# Side chains at a nanobody's interface with a bacterial PIN domain

The nanobody in this series covers a largely helical surface of a bacterial PIN domain-containing protein. The patch offers acidic side chains, a tryptophan and backbone groups available for hydrogen bonding.

Target sequence: MSRVLLDTHLLLWWLKDDPRLPPSLVTELQTDQHDVLISQASLWEMAIKVNLGRLSVDLKVLEQRVPDEGFQWLPISNEHLLEVAQLEPIEGHRDPFDRLLVAQCRVEPLLLFTCDRALQAYGACVRLIT

Starting nanobody: QVQLQESGGGLVQAGGSLRLSCTTSGRTIRINVMSWFRQAPGEEREFVGAIYRNGGRTYYADSVKGRFTISRDNAKNTFYLQMNSLKTEDTAVYYCAAGFRASYYGHVGAMNYWGQGTQVTVSS

Here is the predicted structure of the unmutated complex.
């Protein structure tokens, strides 16, 4: 059993049954005994996008959907935030939400599942899902 | 593998009540929703109602809303369909089903496991 963190895009695709959701992820989560976590950083990112009109999601409904799907919320801690300051610089990568997800995965530890190839530069805690 | 066993079917007069049970056993796939479907002779299986594993939220088809209630007993690995105010059109074989994708609770093709079914007959 391993502890994994889904990034924000994978969560949204999962909840919307989006065809961009890799079938290999669905199979793996169905058959492997992972503890699947969702960060409050992802909720915060989504809240910003909803406020700006760039995402159409009922966040109150989503808050309940996460446990309904068998996922667990991961709170943001001071230790997570302090770890962001220790992350090595990645040229051209500035997304504060992605950096916080990586920091959380290093601290807990967790394996970060993502489709974003740029995050592979953060090392072994990141798993690219294709 | 998950195995599902229904019980509690039978003959009942219109206006009466019946309680179906579905007991789960086995371990292979994460199950996040348990659903009831029914099938009358010559018809396709239709959704009746569902309960999510986490949080216990329930959903019902419009045709049974207000008359049927789903509940569970986690200690016995059993979930229930309480059917009240039964009508002759409720006559069918009732199936329990289990699924991994909770949002697919009403989709026959998305259910990962099925019970064998239990007959419910409502007489006038």

Numbering is sequential along each chain and follows no antibody scheme. At the start, the nanobody's first binding loop, CDR1, reaches target Q30, H34 and E69. CDR2 lies along target Q64, P67 and D68, while CDR3 meets target W14, D17, L29 and Q30.

All structures and outcomes here are computed, and none has been confirmed by experiment. Each mutant is compared with the parent, meaning the best design up to that point.

## 1. A110G

With A110G in CDR3, the nanobody is expected to be a stronger binder. Neither alanine nor glycine keeps up a contact with the target here, but elsewhere binder R30 gains packing and a salt bridge with target D32. Glycine permits more backbone conformations, so it may let the loops settle differently, although the contacts do not establish that link. A110G is carried forward.

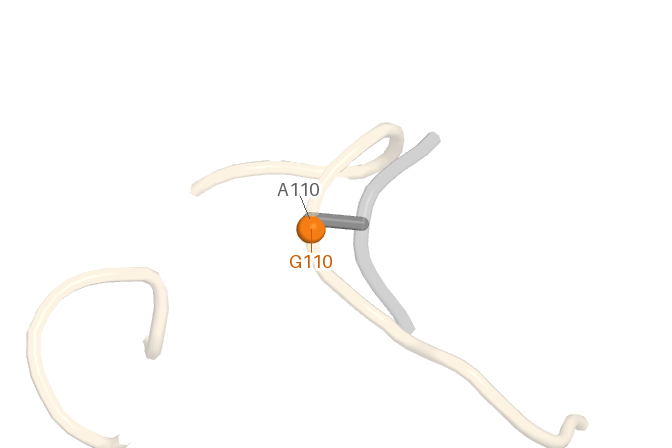
A110G, with no target residue near enough to draw; close-ups show the old side chain in gray, the new one in orange and target residues in blue. Throughout, dashed lines are the polar contacts of just the one model drawn; the text goes by what most predictions agree on, which may be fewer bonds.

## 2. R101I

The CDR3 substitution R101I is expected to give a much weaker binder. In the parent, the arginine rests against target W14 and hydrogen-bonds to its backbone. Isoleucine is shorter and branched, and its side chain cannot donate that bond. This is a plausible cause, though the mutant cannot be placed reliably on the target.

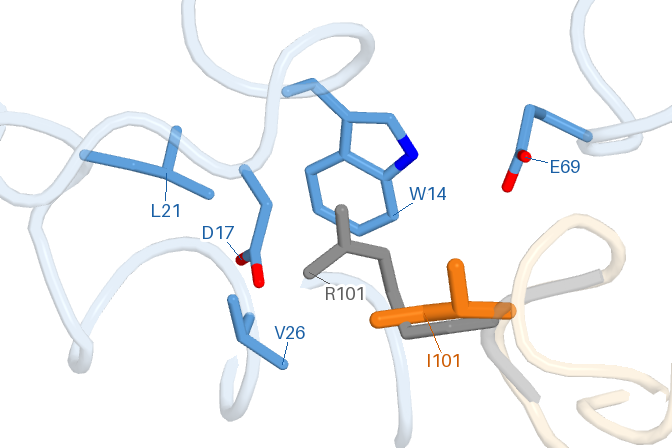
R101I laid onto the parent's pose, with target W14, D17, L21, V26 and E69.

## 3. A102H

A much weaker binder is also expected from A102H, one position along. The alanine sits against target E69 and hydrogen-bonds to it through its own backbone. Where the main chain approaches so closely, a histidine ring may not fit without displacing the loop. The mutant's binding geometry is uncertain, so crowding remains an inference.

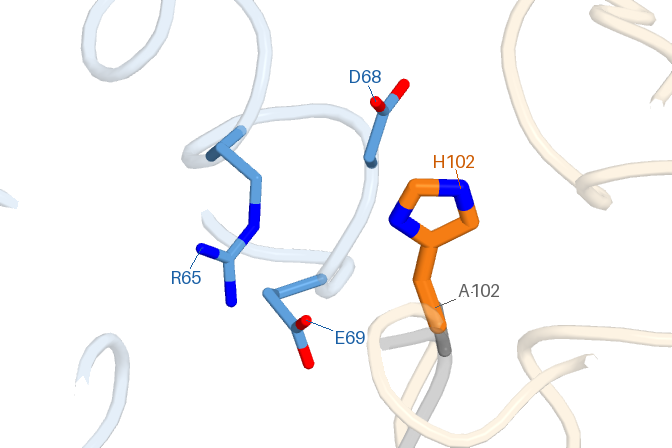
A102H overlaid on the parent's pose, beside target R65, D68 and E69.

## 4. Y104S

Y104S, in CDR3, is expected to make the nanobody a weaker binder. The tyrosine lies against target D17 and hydrogen-bonds to it. Serine keeps a hydroxyl but holds it much nearer the backbone, probably giving up both reach and packing surface. Its own contacts cannot be assigned with confidence.

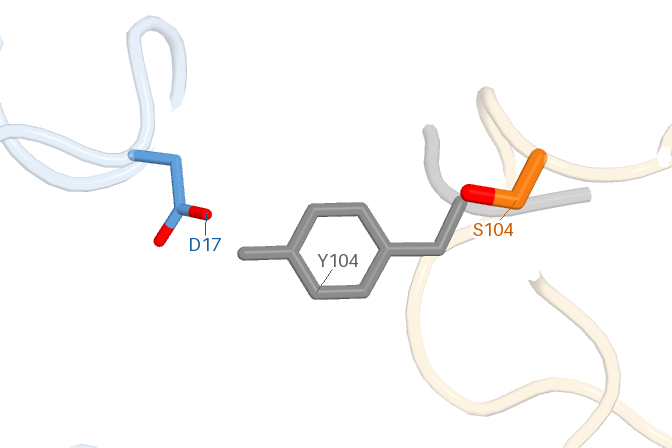
Y104S beside target D17.

## 5. R57Q

The CDR2 mutant R57Q is expected to be a far weaker binder. The arginine runs along target Q64 and forms a salt bridge with D68, about one helical turn away. Glutamine is polar but neutral, so loss of the charge pair is a likely explanation, though no dependable pose emerges to confirm it.

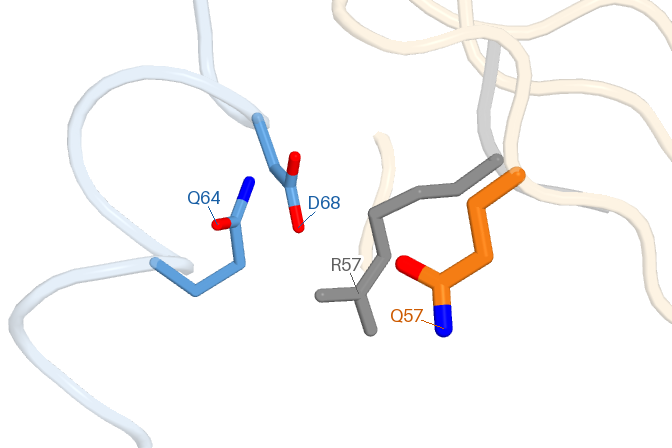
R57Q with target Q64 and D68.

## 6. Y104H

The expectation for Y104H is a weaker binder. Histidine retains an aromatic ring and can form hydrogen bonds, yet it is shorter than tyrosine and mostly uncharged at neutral pH. It may fail to reproduce the parent's contact with target D17, but its placement is unresolved.

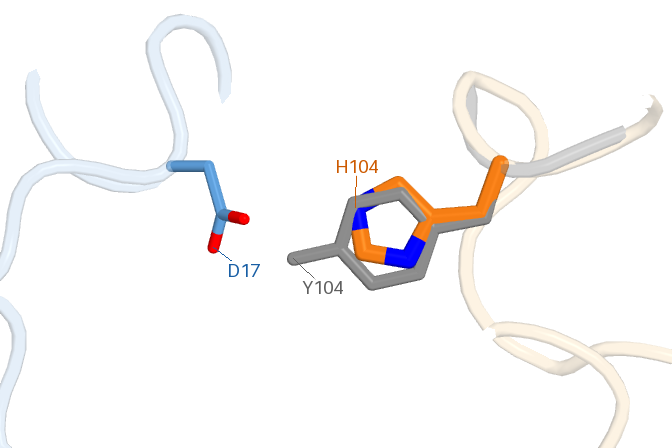
Y104H next to target D17.

## 7. N112F

Toward the end of CDR3, N112F yields what is expected to be a weaker binder. The asparagine only grazes target Q30, and the mutant has no trustworthy pose. A large nonpolar ring may suit this polar neighbour poorly, but so slight a contact does not really explain the result.

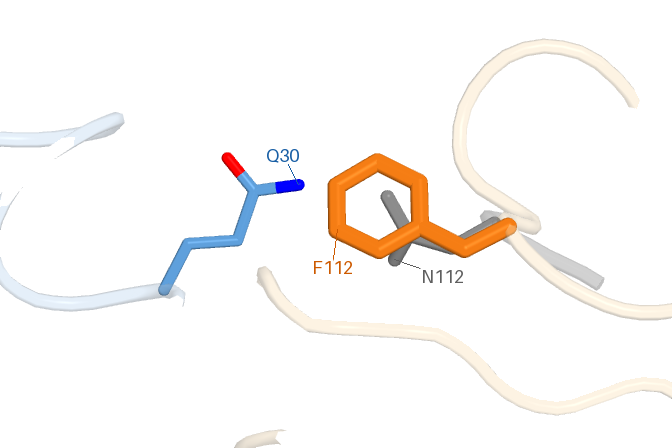
N112F near target Q30.

## 8. R57N

R57N is expected to produce a much weaker binder. Asparagine lacks the charge that pairs with target D68 and has less length to lay against Q64. Although the mutant's position on the target is unclear, the result agrees with R57Q: a neutral amide seems a poor stand-in for this arginine.

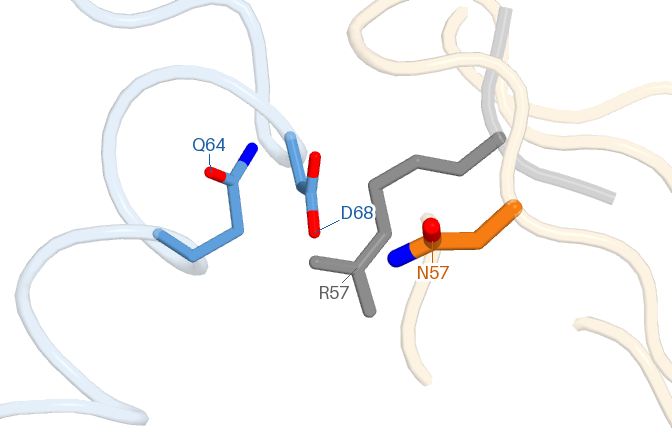
R57N alongside target Q64 and D68.

## 9. R57Y

With R57Y, a far weaker binder is again expected. Tyrosine has bulk that could cover target Q64 and a hydroxyl that could bond to D68, but the prediction settles on no such arrangement. Size and hydrogen-bonding ability apparently do not replace a flexible, positively charged side chain.

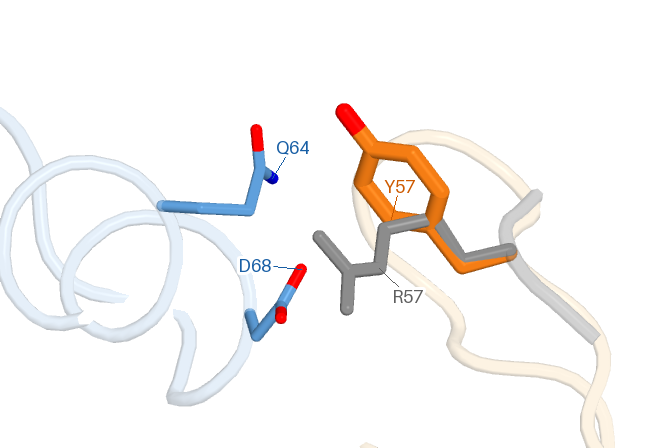
R57Y placed on the parent's pose, with target Q64 and D68.

## 10. A102K

The A102K mutant is expected to be a much weaker binder. Lysine might look attractive near acidic target D68 and E69, yet it gives no well-defined complex. Taken with A102H, this suggests that smallness matters here, perhaps because it lets the binder's backbone reach E69.

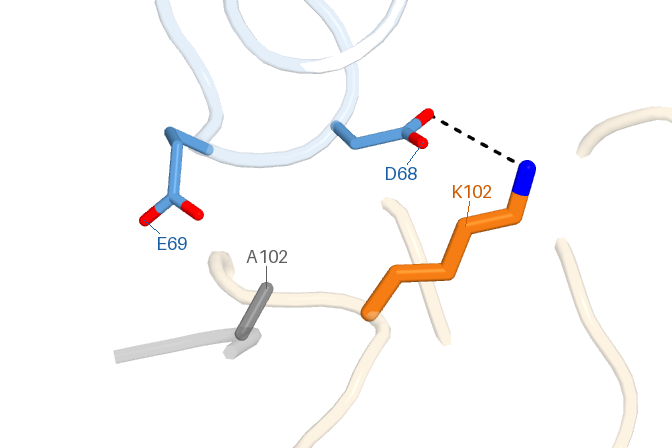
A102K with target D68 and E69.

## 11. Y52G

Y52G, in CDR2, is expected to leave a weaker binder. The tyrosine presses against target D68, and glycine has no side chain to supply that surface. Lost packing or a looser loop could be responsible, and the mutant's uncertain pose cannot distinguish them.

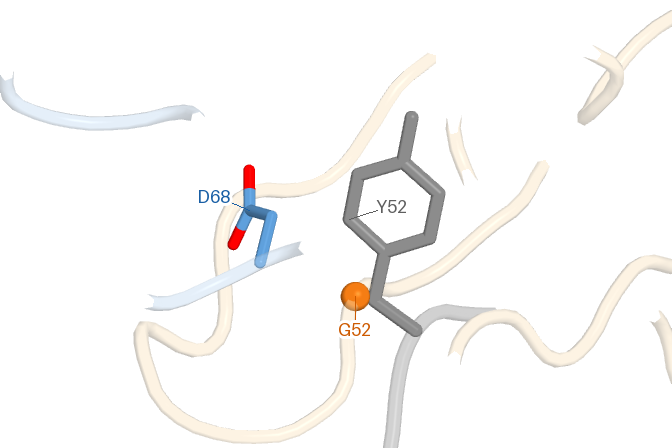
Y52G beside target D68.

## 12. R57S

For R57S, the expected result is a far weaker binder. Serine has neither the length to follow target Q64 nor the charge to pair with D68, and the mutant cannot be positioned with confidence. Glutamine, asparagine, tyrosine and serine differ widely in size but are all neutral, which points to charge as the shared loss.

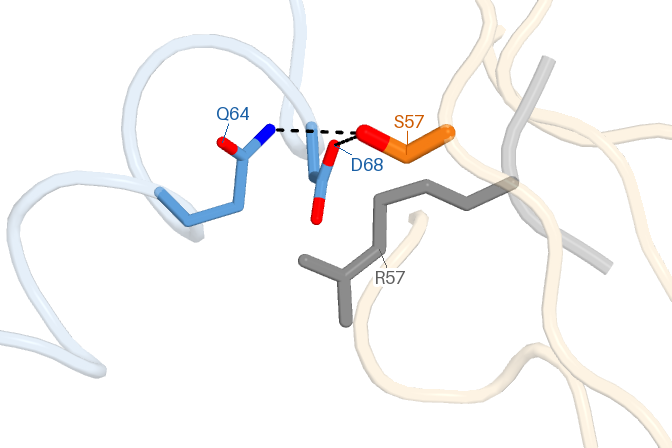
R57S near target Q64 and D68.

## 13. I29S

The CDR1 substitution I29S is expected to give a stronger binder. The isoleucine leans on target Q30, whereas serine makes no lasting contact, and the nanobody shifts on the target. Binder R30 gives up a backbone-to-backbone hydrogen bond with target Q30 and its salt bridge with D32, gaining packing against M1 and a salt bridge with D35. Binder N32 trades its hydrogen bond to the backbone of target E69 for packing against D68.

Removing the isoleucine may free the nanobody to find a better overall fit. I29S joins A110G in the parent.

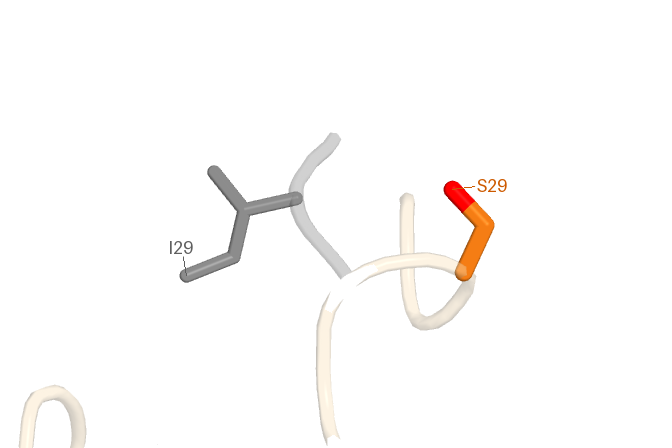
I29S, with the old binder laid onto the new pose and no target residue close enough to draw.

## 14. Y104R

Y104R is expected to make a much stronger binder. In the shifted parent, the tyrosine contacts target W14, V26 and Q30 and hydrogen-bonds to D17. Arginine lies against W14 and D17, hydrogen-bonds to the W14 backbone and forms a salt bridge with D17.

A long side chain with a positive tip seems well matched to an aromatic residue beside an acid. Serine and histidine offer neither that reach nor a dependable charge, although both were tried before the pose shifted. Y104R is carried forward.

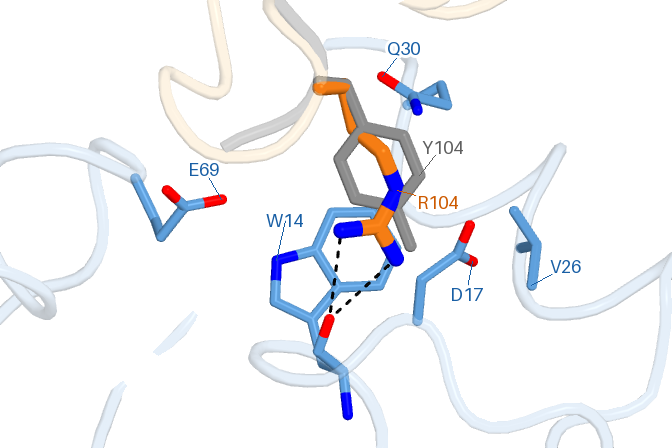
Y104R among target W14, D17, V26, Q30 and E69.

## 15. R101T

A much weaker binder is expected from R101T. In the current parent, binder R101 nestles against target W14, E69 and F71 and hydrogen-bonds to the backbones of L29, T31 and E69. Threonine keeps only the packing and backbone bond with E69.

Its neighbours are affected too: binder A102 loses its backbone hydrogen bond to target E69, and binder R104 loses its bond and packing with target W14. Binder R30 gains a hydrogen bond to the backbone of target H34, and binder R57 a salt bridge with target D68, but these evidently do not compensate. R101 appears to hold the surrounding loop in place.

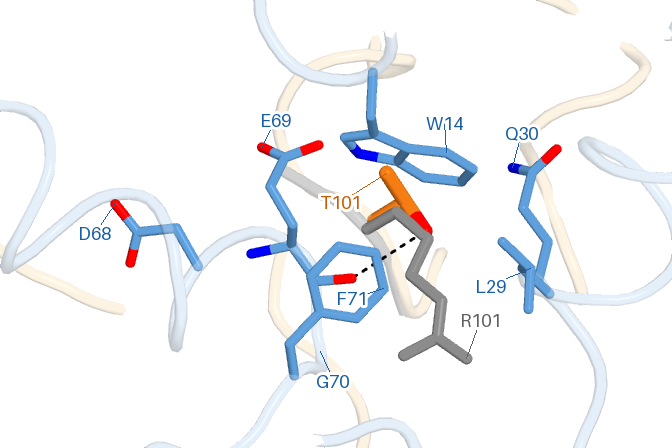
R101T with target W14, L29, Q30 and D68 through F71.

## 16. R101N

The R101N mutant is likewise expected to be a far weaker binder. Asparagine can donate hydrogen bonds, but it is probably too short to bridge the target backbone at L29, T31 and E69 as arginine does. The predicted complex is too uncertain to show which contacts survive.

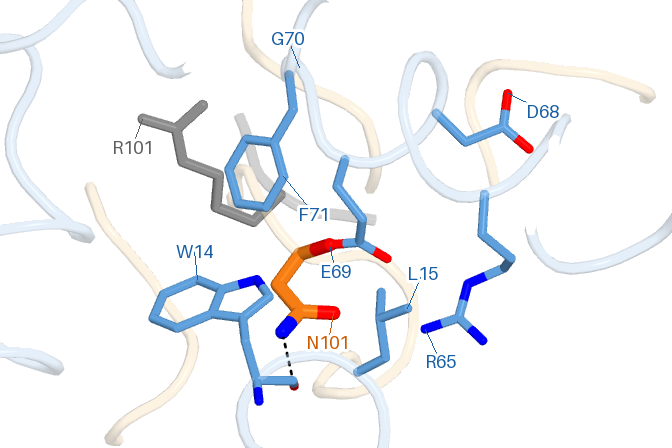
R101N with target W14, L15, R65 and D68 through F71.

## 17. H107N

With H107N in CDR3, the nanobody is expected to bind about as well as the parent. Histidine only brushes target D17, and asparagine makes no persistent contact, so little seems to be lost or gained. The parent keeps H107.

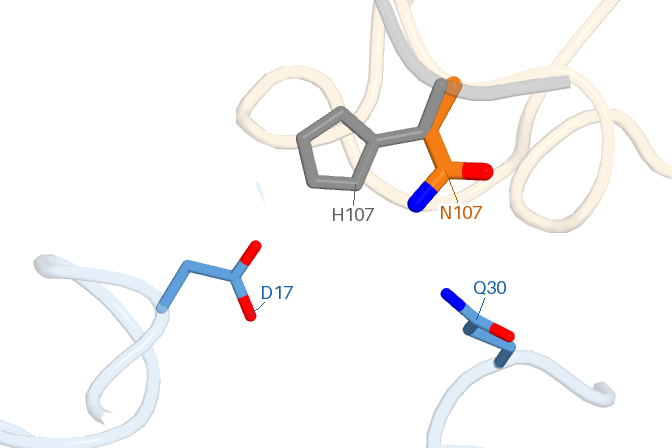
H107N with target D17 and Q30.

## 18. R101G

R101G is expected to result in a much weaker binder. Glycine removes the side chain that meets target W14, E69 and F71 and bonds to the target's backbone, and no reliable pose remains. Extra flexibility may contribute, but the results with isoleucine, threonine and asparagine suggest that losing arginine is the main cost.

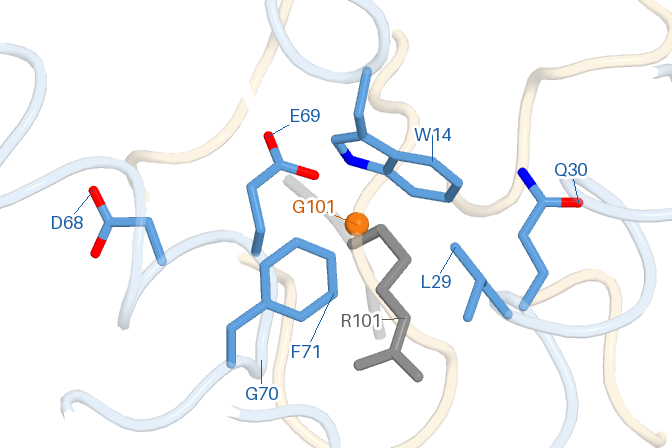
R101G with target W14, L29, Q30 and D68 through F71.

## What this target wants from a binder

The best design of the series carries I29S, Y104R and A110G. It is expected to be a much stronger binder than the start, and its interface is predicted with confidence.

Final nanobody: QVQLQESGGGLVQAGGSLRLSCTTSGRTSRINVMSWFRQAPGEEREFVGAIYRNGGRTYYADSVKGRFTISRDNAKNTFYLQMNSLKTEDTAVYYCAAGFRASRYGHVGGMNYWGQGTQVTVSS

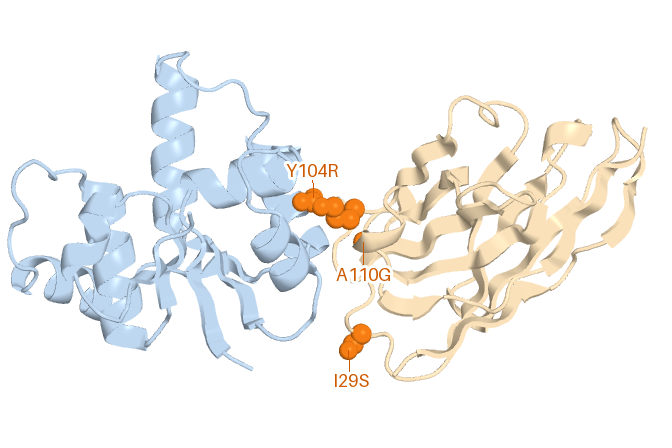
The final complex, with the target in pale blue, the binder in pale orange and the side chains that differ from the start as orange spheres.

The predictions favor an interface centred on CDR3, with long, positive side chains at binder positions 101 and 104. R101 reaches target W14, F71 and nearby backbone groups, while R104 engages both W14 and D17. Between them, a small residue is favored at 102, whose backbone bonds to target D68 and E69. Binder S103 also bonds to target E69, and binder F100 rests against target T31 and D32.

Around target D68, binder N32 and Y52 supply packing and N54 a hydrogen bond. Arginine is preferred at binder position 57, although those comparisons precede the pose shift and its salt bridge is absent from the final interface. Serine at 29 and glycine at 110 are favored without steady contacts of their own, probably through how the loops settle.

The predictions argue against replacing binder R101, putting a neutral residue at 57, enlarging A102, stripping the ring from Y52 or shortening the side chain at 104. They also disfavor phenylalanine at 112, where the final design's asparagine hydrogen-bonds to the backbone of target Q30.